# Editing a helical minibinder against a DUF1851 protein

A surface that mixes oily side chains with acidic ones poses an awkward chemical problem. A binder has to shield the nonpolar groups from water while leaving each charge and backbone polar group either solvated or paired. This site on a DUF1851 domain-containing protein presented that mixture, spread across a helix, strands and loops. All structures and outcomes here were model predictions, and experiments might tell a different story.

Target sequence: MAWNGATVDTTAWIEHRRGLDGELLGWMRPEGDAFVVIDLLGRERTEALDWLAAEEFLEELGIGYLADKYELKLETGQWQPVRIIEVSTAVISLKQEDCGDMTAPSVYYRASFPMDERELRPAA

Starting binder: QLKEEEEKAMEIMSKMMKILFRSYLRAFRKAMKKLKEELEEADGEDAEEAIKEFMKKMMKDFRRFIRKMMYIMMQFMLALEKIEEEEKKKEKQ

This is the structural model for those sequences.
């Protein structure tokens, strides 16, 4: 029975939150006595680091990358400009860029966590 | 059963706490080693500054460690609540 939308078991991941406002920055996944940093899209951002270095990496990384412009690879093979609108271990929600057309219908996409790096790329 | 799921949650919490505790001890040992090296080359004024900075780092590291331990315990309690909620759903059937 699947209890969440994640394609990976996140049970042993240690959350790291910003102390000032409690905002989730990502996770530290134990590997031996060290930690791999996992971002909010579920991507591995580092090799295994000492505990304090992993926390510092997450603090410096922040969450600003979620507001960047991205392109999502559709089933057609076409790269569609999108923005990330919501992230969780259950689902990653994306919205089609409307390019300033206020009358265009909103188009949304849902992807699993972690986001497949082959299907989501930064926009040039 | 219910007891088995609770034991699994406890095992996960215990493992996470052990890993974090070992990580804290390693950070402490690294800081001690760095302080020792600084003191071997320091005069009295530089030595006092090195000790002061070491103490500040140790206090900061300890607070971060305690915060993480408290967070792990909170995850465990939430896991127990989830297990109990699932059992209540079975009783309604």
């Amino acid at each position: 029975m699947a209890w969440n939308g994640a394609t990976v078991d996140t049970t042993a991941w240690i959350e790291h939150r910003r102390g000032l406002d409690g905002e989730l920055l990502g996770w530290m996944r134990p590997e031996g006595d060290a930690f791999v940093v996992i971002d909010l899209l579920g991507r591995e951002r580092t090799e295994a680091l000492d505990w304090l270095a992993a926390e510092e990496f997450l603090e410096e990384l922040g969450i600003g990358y979620l507001a960047d412009k991205y392109e999502l690879k559709l089933e057609t093979g076409q790269w569609q400009p999108v923005r990330i609108i919501e992230v969780s271990t259950a689902v990653i929600s994306l919205k089609q860029e409307d390019c300033g057309d206020m009358t265009a219908p909103s188009v949304y996409y849902r992807a699993s966590f972690p986001m497949d790096e082959r299907e989501l790329r930064p926009a040039a | 059963q219910l007891k088995e799921e609770e034991e699994k949650a406890m095992e996960i919490m215990s493992k996470m706490m052990k890993i974090l505790f070992r990580s804290y001890l390693r950070a402490f040992r690294k800081a001690m080693k760095k302080l020792k090296e600084e003191l071997e080359e320091a005069d009295g004024e530089d030595a006092e500054e090195a000790i002061k900075e070491f103490m500040k780092k140790m206090m900061k590291d300890f607070r971060r460690f305690i915060r993480k331990m408290m967070y792990i315990m909170m995850q465990f309690m939430l896991a127990l609540e989830k297990i109990e909620e699932e059992e209540k759903k079975k009783e309604k059937q």

The 93-residue binder met the target with two helices. On the first, I12, M16 and I19 lay along a strip formed by target T11, A12, I14, P30 and F35, while binder R22, R26 and K30 formed salt bridges in the acidic patch of target D33 and D50. Binder L20, S23 and Y24 gathered around target W51, joined by R64 and F65 from the second helix. Binder K68 reached between the target's strands and its E55.

Each step began from the parent sequence, meaning the best design up to that point.

## Step 1: E38D

E38D left predicted affinity about the same and was not kept. This position on the binder's first helix had no lasting contact with the target as either glutamate or the shorter aspartate. Elsewhere, binder R26 lost its salt bridge to target D50 at no evident cost.

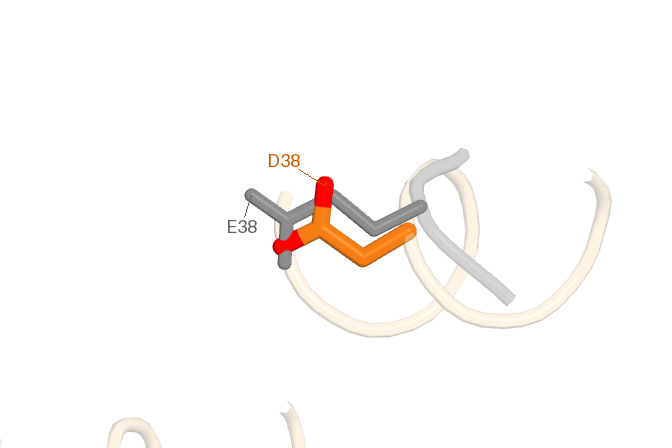
E38D, with the old side chain gray and the new one orange; target residues are blue in close-ups, but none is near enough to appear here. Only one of the repeated predictions is pictured each time, with dashes for its possible hydrogen bonds; a bond that most other predictions lack is treated as absent in the text.

## Step 2: S23A and F76Y

Together, S23A and F76Y were favored by the calculation, and both entered the parent sequence. Binder S23 had hydrogen-bonded to the backbone of target D33 and touched W51. Alanine gave up that bond and nestled against both target F35 and W51, plausibly a better match for their aromatic rings.

Position 76, on the second helix, made no consistent contact before or after. Binder A27 also gained contact with target W51, and binder Y71 with target R17. Neither edit was tried alone, so the credit could not be divided.

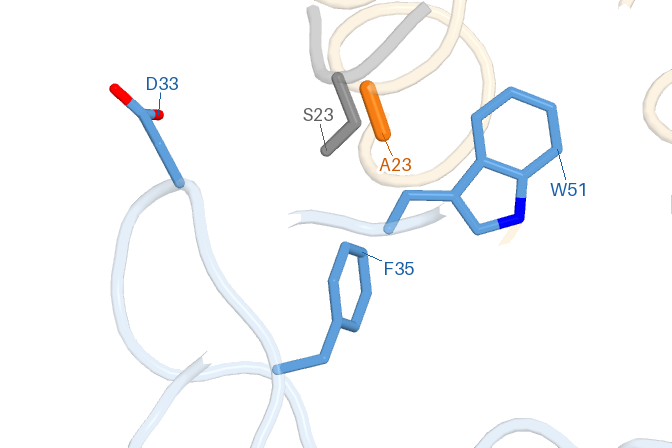
S23A beside target D33, F35 and W51.

## Step 3: M16L

Predicted affinity increased with M16L, which was carried forward. Methionine had rested on target I14, whereas leucine covered A12 as well. On the binder's second helix, I72 now met target I14, and Q75 hydrogen-bonded to the backbone of target E15. The less flexible leucine may have helped seat both helices along this stretch.

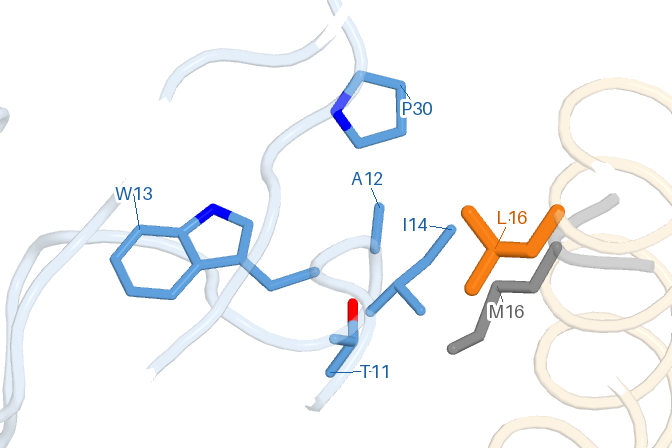
M16L among target T11, A12, W13, I14 and P30.

## Step 4: L16K and I72F

The combination of L16K and I72F was predicted to be harmless but no improvement, so the parent sequence stayed. Lysine kept contact with target A12 and traded I14 for a hydrogen bond to the W13 backbone. Phenylalanine lay against target I14 as isoleucine had, while binder Q75 lost its hold on target E15. Gains and losses may have cancelled.

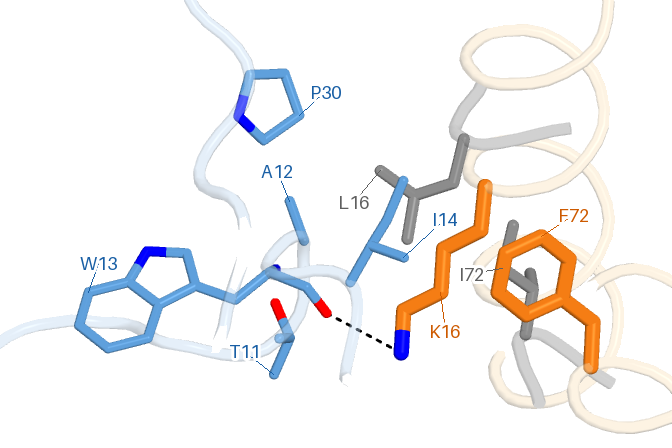
L16K and I72F with target T11, A12, W13, I14 and P30.

## Step 5: E38D

Tried on the updated parent sequence, E38D again made no real difference in silico and was dropped. Neither acidic side chain engaged the target, so there was apparently little for the change in length to affect.

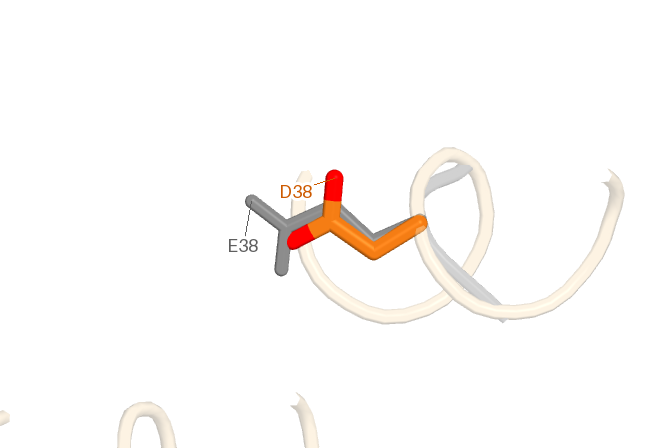
E38D, with no target residue close enough to show.

## Step 6: R26K

R26K was expected to leave affinity roughly unchanged and was not adopted. In the parent sequence, this first-helix arginine only grazed target D33 and D50, while lysine formed a salt bridge with D50. Surface ion pairs compete with water, which may be why the bridge brought no advantage.

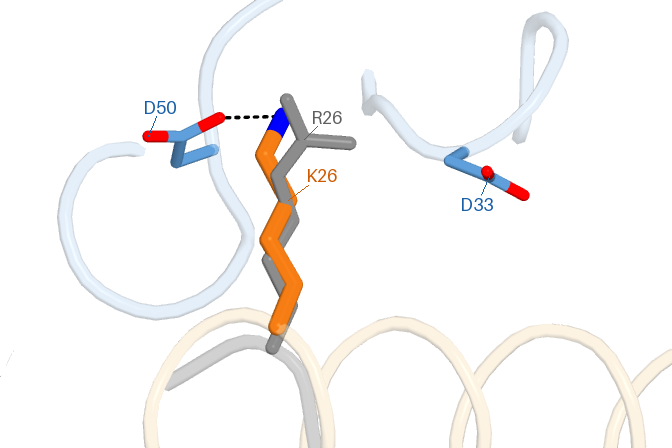
R26K near target D33 and D50.

## Step 7: L16I

L16I underperformed in silico, and leucine stayed. Both isomers touched target A12 and I14, but the second helix's contacts changed. Binder I72 left target I14 and binder Q75 lost its bond to the target E15 backbone, although binder Y71 gained hydrogen bonds to target E15 and R17. Isoleucine branches closer to the backbone and is less suited to helices, which may have disturbed the fit.

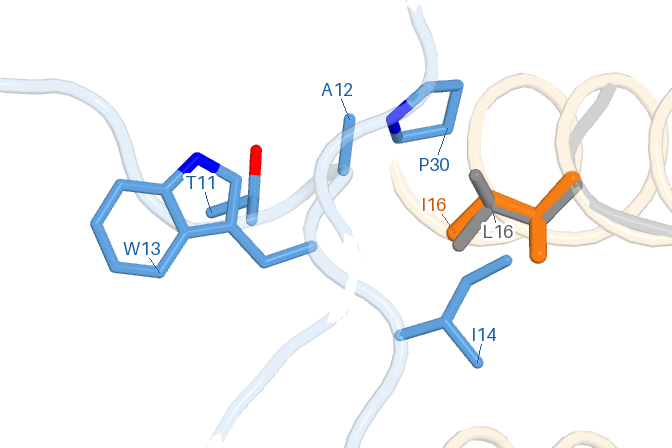
L16I against target T11, A12, W13, I14 and P30.

## Step 8: I19L and Q75Y

Pairing I19L with Q75Y was predicted to be harmful, and neither was kept. Leucine preserved the contacts with target P30 and F35. Tyrosine, however, merely brushed target E15, where glutamine had hydrogen-bonded to the W13 and E15 backbone. Binder Y71 and I72 also came away from target R17 and I14, respectively. A looser second helix was a plausible cause, though the edits were not separated.

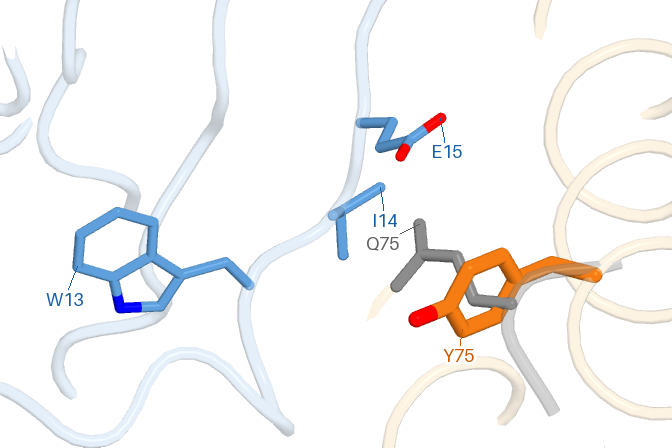
Q75Y alongside target W13, I14 and E15.

## Step 9: D61I

The calculation was indifferent to D61I, so aspartate remained. On the second helix, D61 had only skimmed target W51 and L52, and isoleucine settled against both. The extra nonpolar contact looked chemically sensible, yet did not translate into a predicted gain.

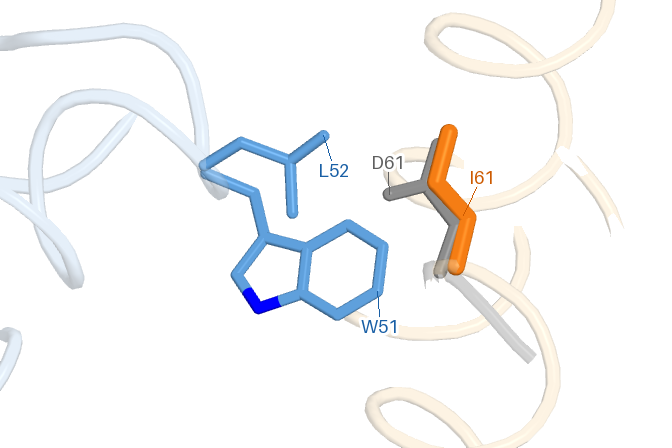
D61I next to target W51 and L52.

## Step 10: L20G and Y71Q

With L20G and Y71Q, predicted affinity decreased sharply, and the pair was discarded. Glycine removed the side chain that had leaned on target W51, while glutamine replaced tyrosine's contact with target R17 with only glancing ones. Binder A27 also lost target W51, and binder K68 lost target M28. Glycine could have both opened a gap beside the tryptophan and weakened the first helix, but this step alone could not assign blame.

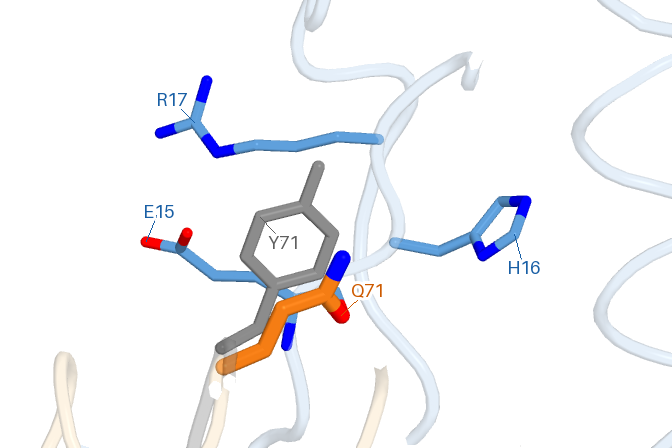
Y71Q near target E15, H16 and R17.

## Step 11: I12T and M58L

I12T and M58L together performed about as well as the parent sequence in silico and were left behind. Binder I12 had rested on target T11, whereas the smaller threonine scarcely reached T11 or A12. Position 58, on the second helix, stayed off the interface with either side chain.

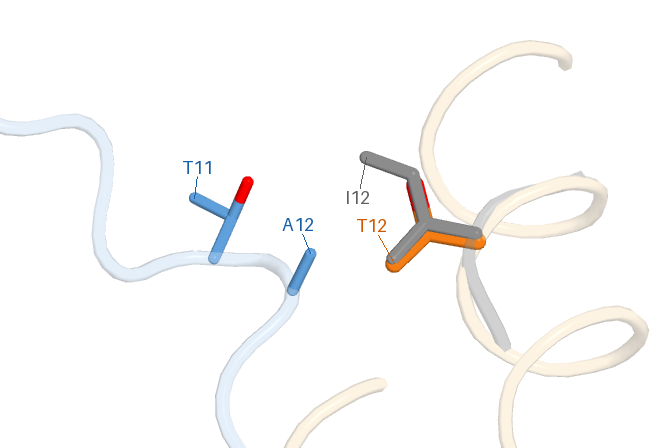
I12T beside target T11 and A12.

## Step 12: A27P

A27P was expected to reduce affinity and was rejected. Alanine had sat against target W51; proline met L52 instead, and binder R22 gained packing against target D33. Proline lacks the backbone hydrogen needed for regular helical bonding, so it may have distorted the first helix beside the tryptophan.

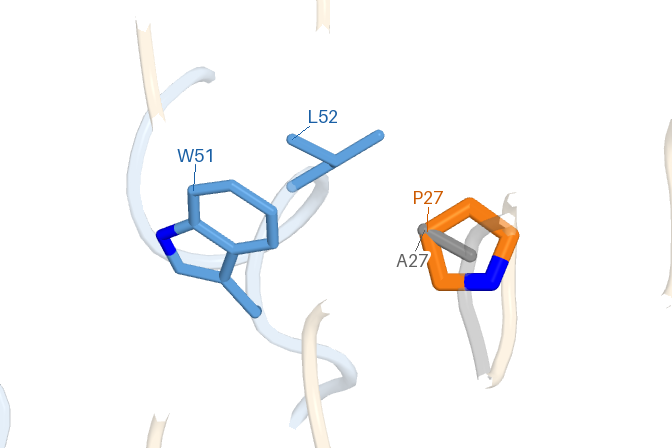
A27P with target W51 and L52.

## Step 13: I12T

On its own, I12T was predicted to be harmless, though it earned no place in the parent sequence. Contact with target T11 again faded to a light touch, suggesting that this end of the interface contributed little.

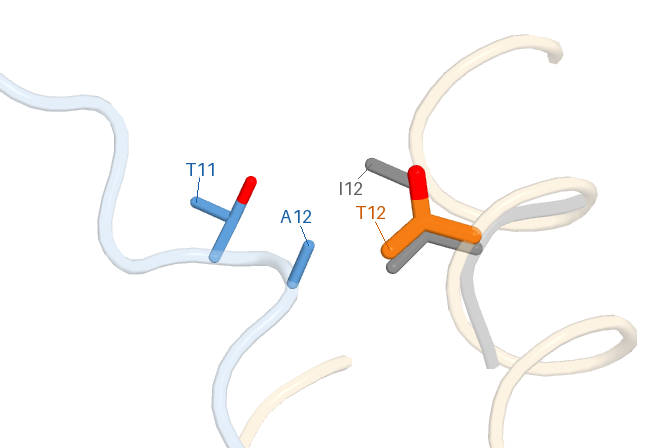
I12T facing target T11 and A12.

## Step 14: I19M and Q75H

Predicted affinity held about level with I19M and Q75H, and neither was retained. Methionine kept target P30 and F35 and extended to D33. Histidine gave up glutamine's bonds to the target backbone and only grazed T11.

Other contacts shifted both ways. Binder L16, R26 and Y71 gained interactions with target P30, D33 and I14, respectively, while binder A23, A27 and K30 lost theirs with target F35, W51 and D50. These exchanges may have balanced out.

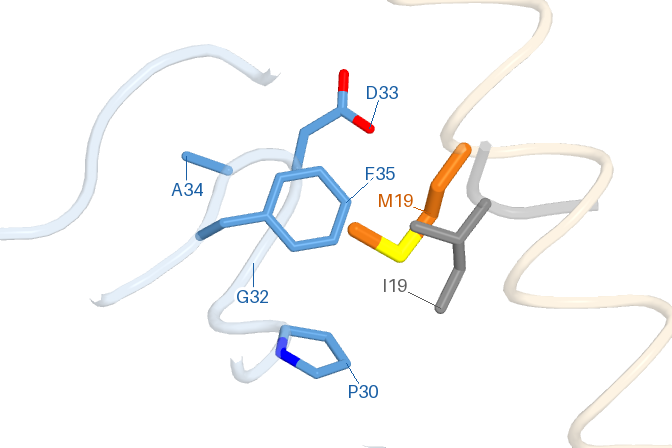
I19M among target P30, G32, D33, A34 and F35.

## Step 15: R26Y and D61S

R26Y with D61S was strongly disfavored by the calculation, and the parent sequence stood. Tyrosine, like arginine, made only marginal contact with target D50, while serine moved against target L52. Binder A27 slid from target W51 to L52, and binder I12 and I72 lost target T11 and I14.

Such scattered changes suggested that the binder had shifted as a whole. Removing a positive charge near the acidic patch might have contributed, but neither edit was isolated.

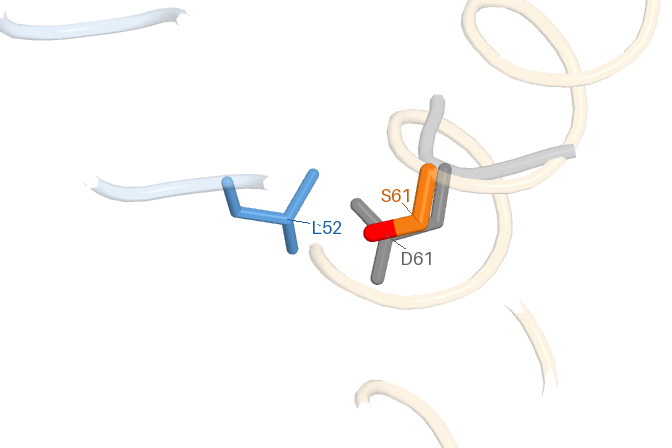
D61S beside target L52.

## Step 16: R67T

R67T came out neutral in the calculation and was not kept. This second-helix arginine had hardly reached target G19, and threonine made no lasting contact, so there was probably little to lose.

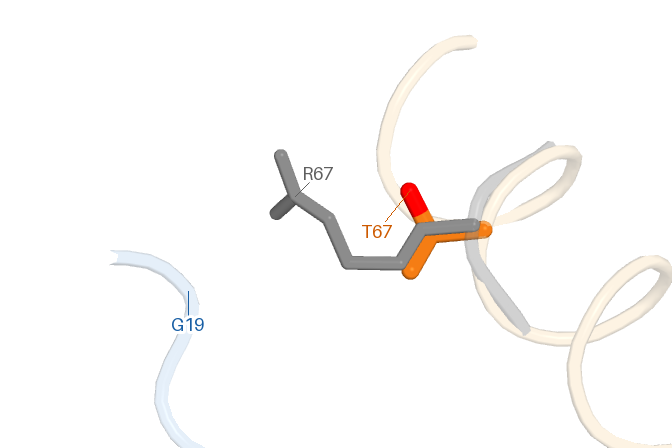
R67T near target G19.

## Step 17: Y71T

Y71T outperformed the parent sequence in silico and was carried forward. On the second helix, tyrosine had lain against target R17, while threonine sat against target E15. A compact side chain may have fitted more comfortably beside this strand than a bulky ring, although the exchange of contacts did not fully explain the gain.

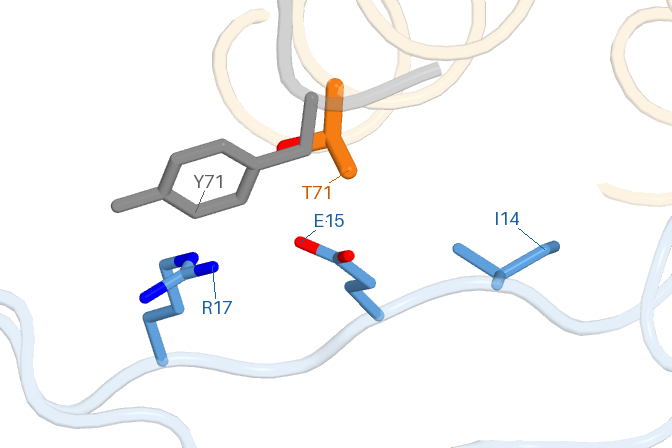
Y71T with target I14, E15 and R17.

## Step 18: L20A

L20A was predicted to be very harmful, so leucine was retained. Alanine fell short of target W51, and new packing between binder R64 and target E55 did not compensate. Because alanine suits helices well, the result pointed to lost nonpolar bulk, which could also account for the earlier drop involving glycine.

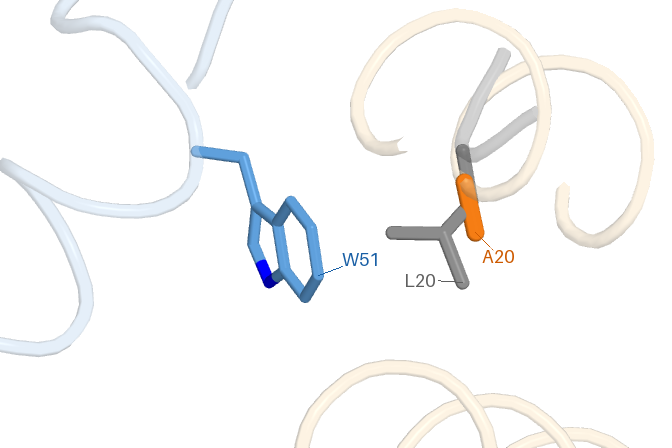
L20A opposite target W51.

## Step 19: E38D and D61I

Combining E38D and D61I left predicted affinity essentially where it was, and the parent sequence was unchanged. Binder position 38 remained out of contact, and isoleucine again turned a slight brush with target W51 and L52 into closer packing. Edits that had been neutral separately were also neutral together.

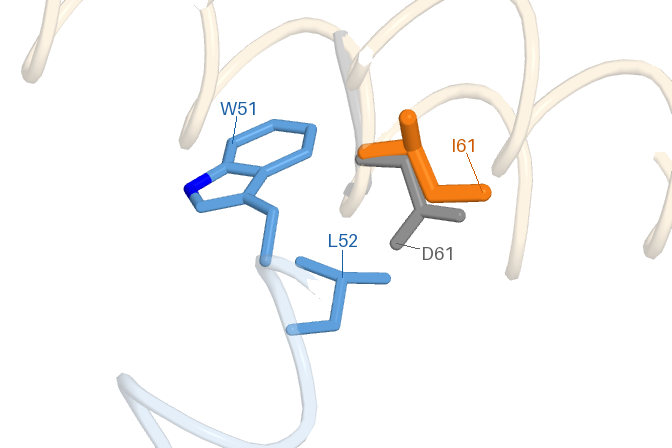
D61I against target W51 and L52.

## The final design

The best design came from step 17 and carried M16L, S23A, Y71T and F76Y. It far outperformed the starting binder in silico, and its interface was predicted with confidence.

Final binder: QLKEEEEKAMEIMSKLMKILFRAYLRAFRKAMKKLKEELEEADGEDAEEAIKEFMKKMMKDFRRFIRKMMTIMMQYMLALEKIEEEEKKKEKQ

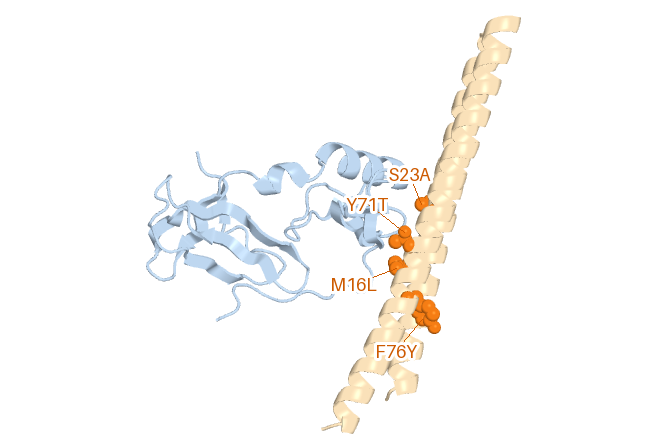
The final complex, with the target pale blue, the binder pale orange and side chains that differ from the start as orange spheres.

## What this target wants from a binder

The predictions favored a nonpolar cradle around target W51, built from binder L20, A23, Y24, A27, R64 and F65. Leucine's bulk at position 20 was the clearest requirement. Small alanines fitted at 23 and 27, though A23 arrived together with Y76.

Along the target's A12 to E15 stretch, the calculation preferred leucine at binder position 16 to methionine or isoleucine, and threonine at 71 to tyrosine. Binder I72 covered target I14 and binder Q75 supplied backbone hydrogen bonds, although some variants lost those bonds without a net penalty. Nearby, a nonpolar side chain at binder position 19 covered target P30 and F35.

Positive binder residues matched the target's acids: R22 with D33, R26 and K30 with D50, and R64 and K68 with E55. Only R26 among them was edited, and lysine served about equally well.

The predictions argued against shrinking binder position 20, or placing proline at 27 or isoleucine at 16, and against the pairs I19L with Q75Y and R26Y with D61S. They tolerated the edits tried at 12, 38, 58 and 67, and gave no reward for extra nonpolar contact at 61.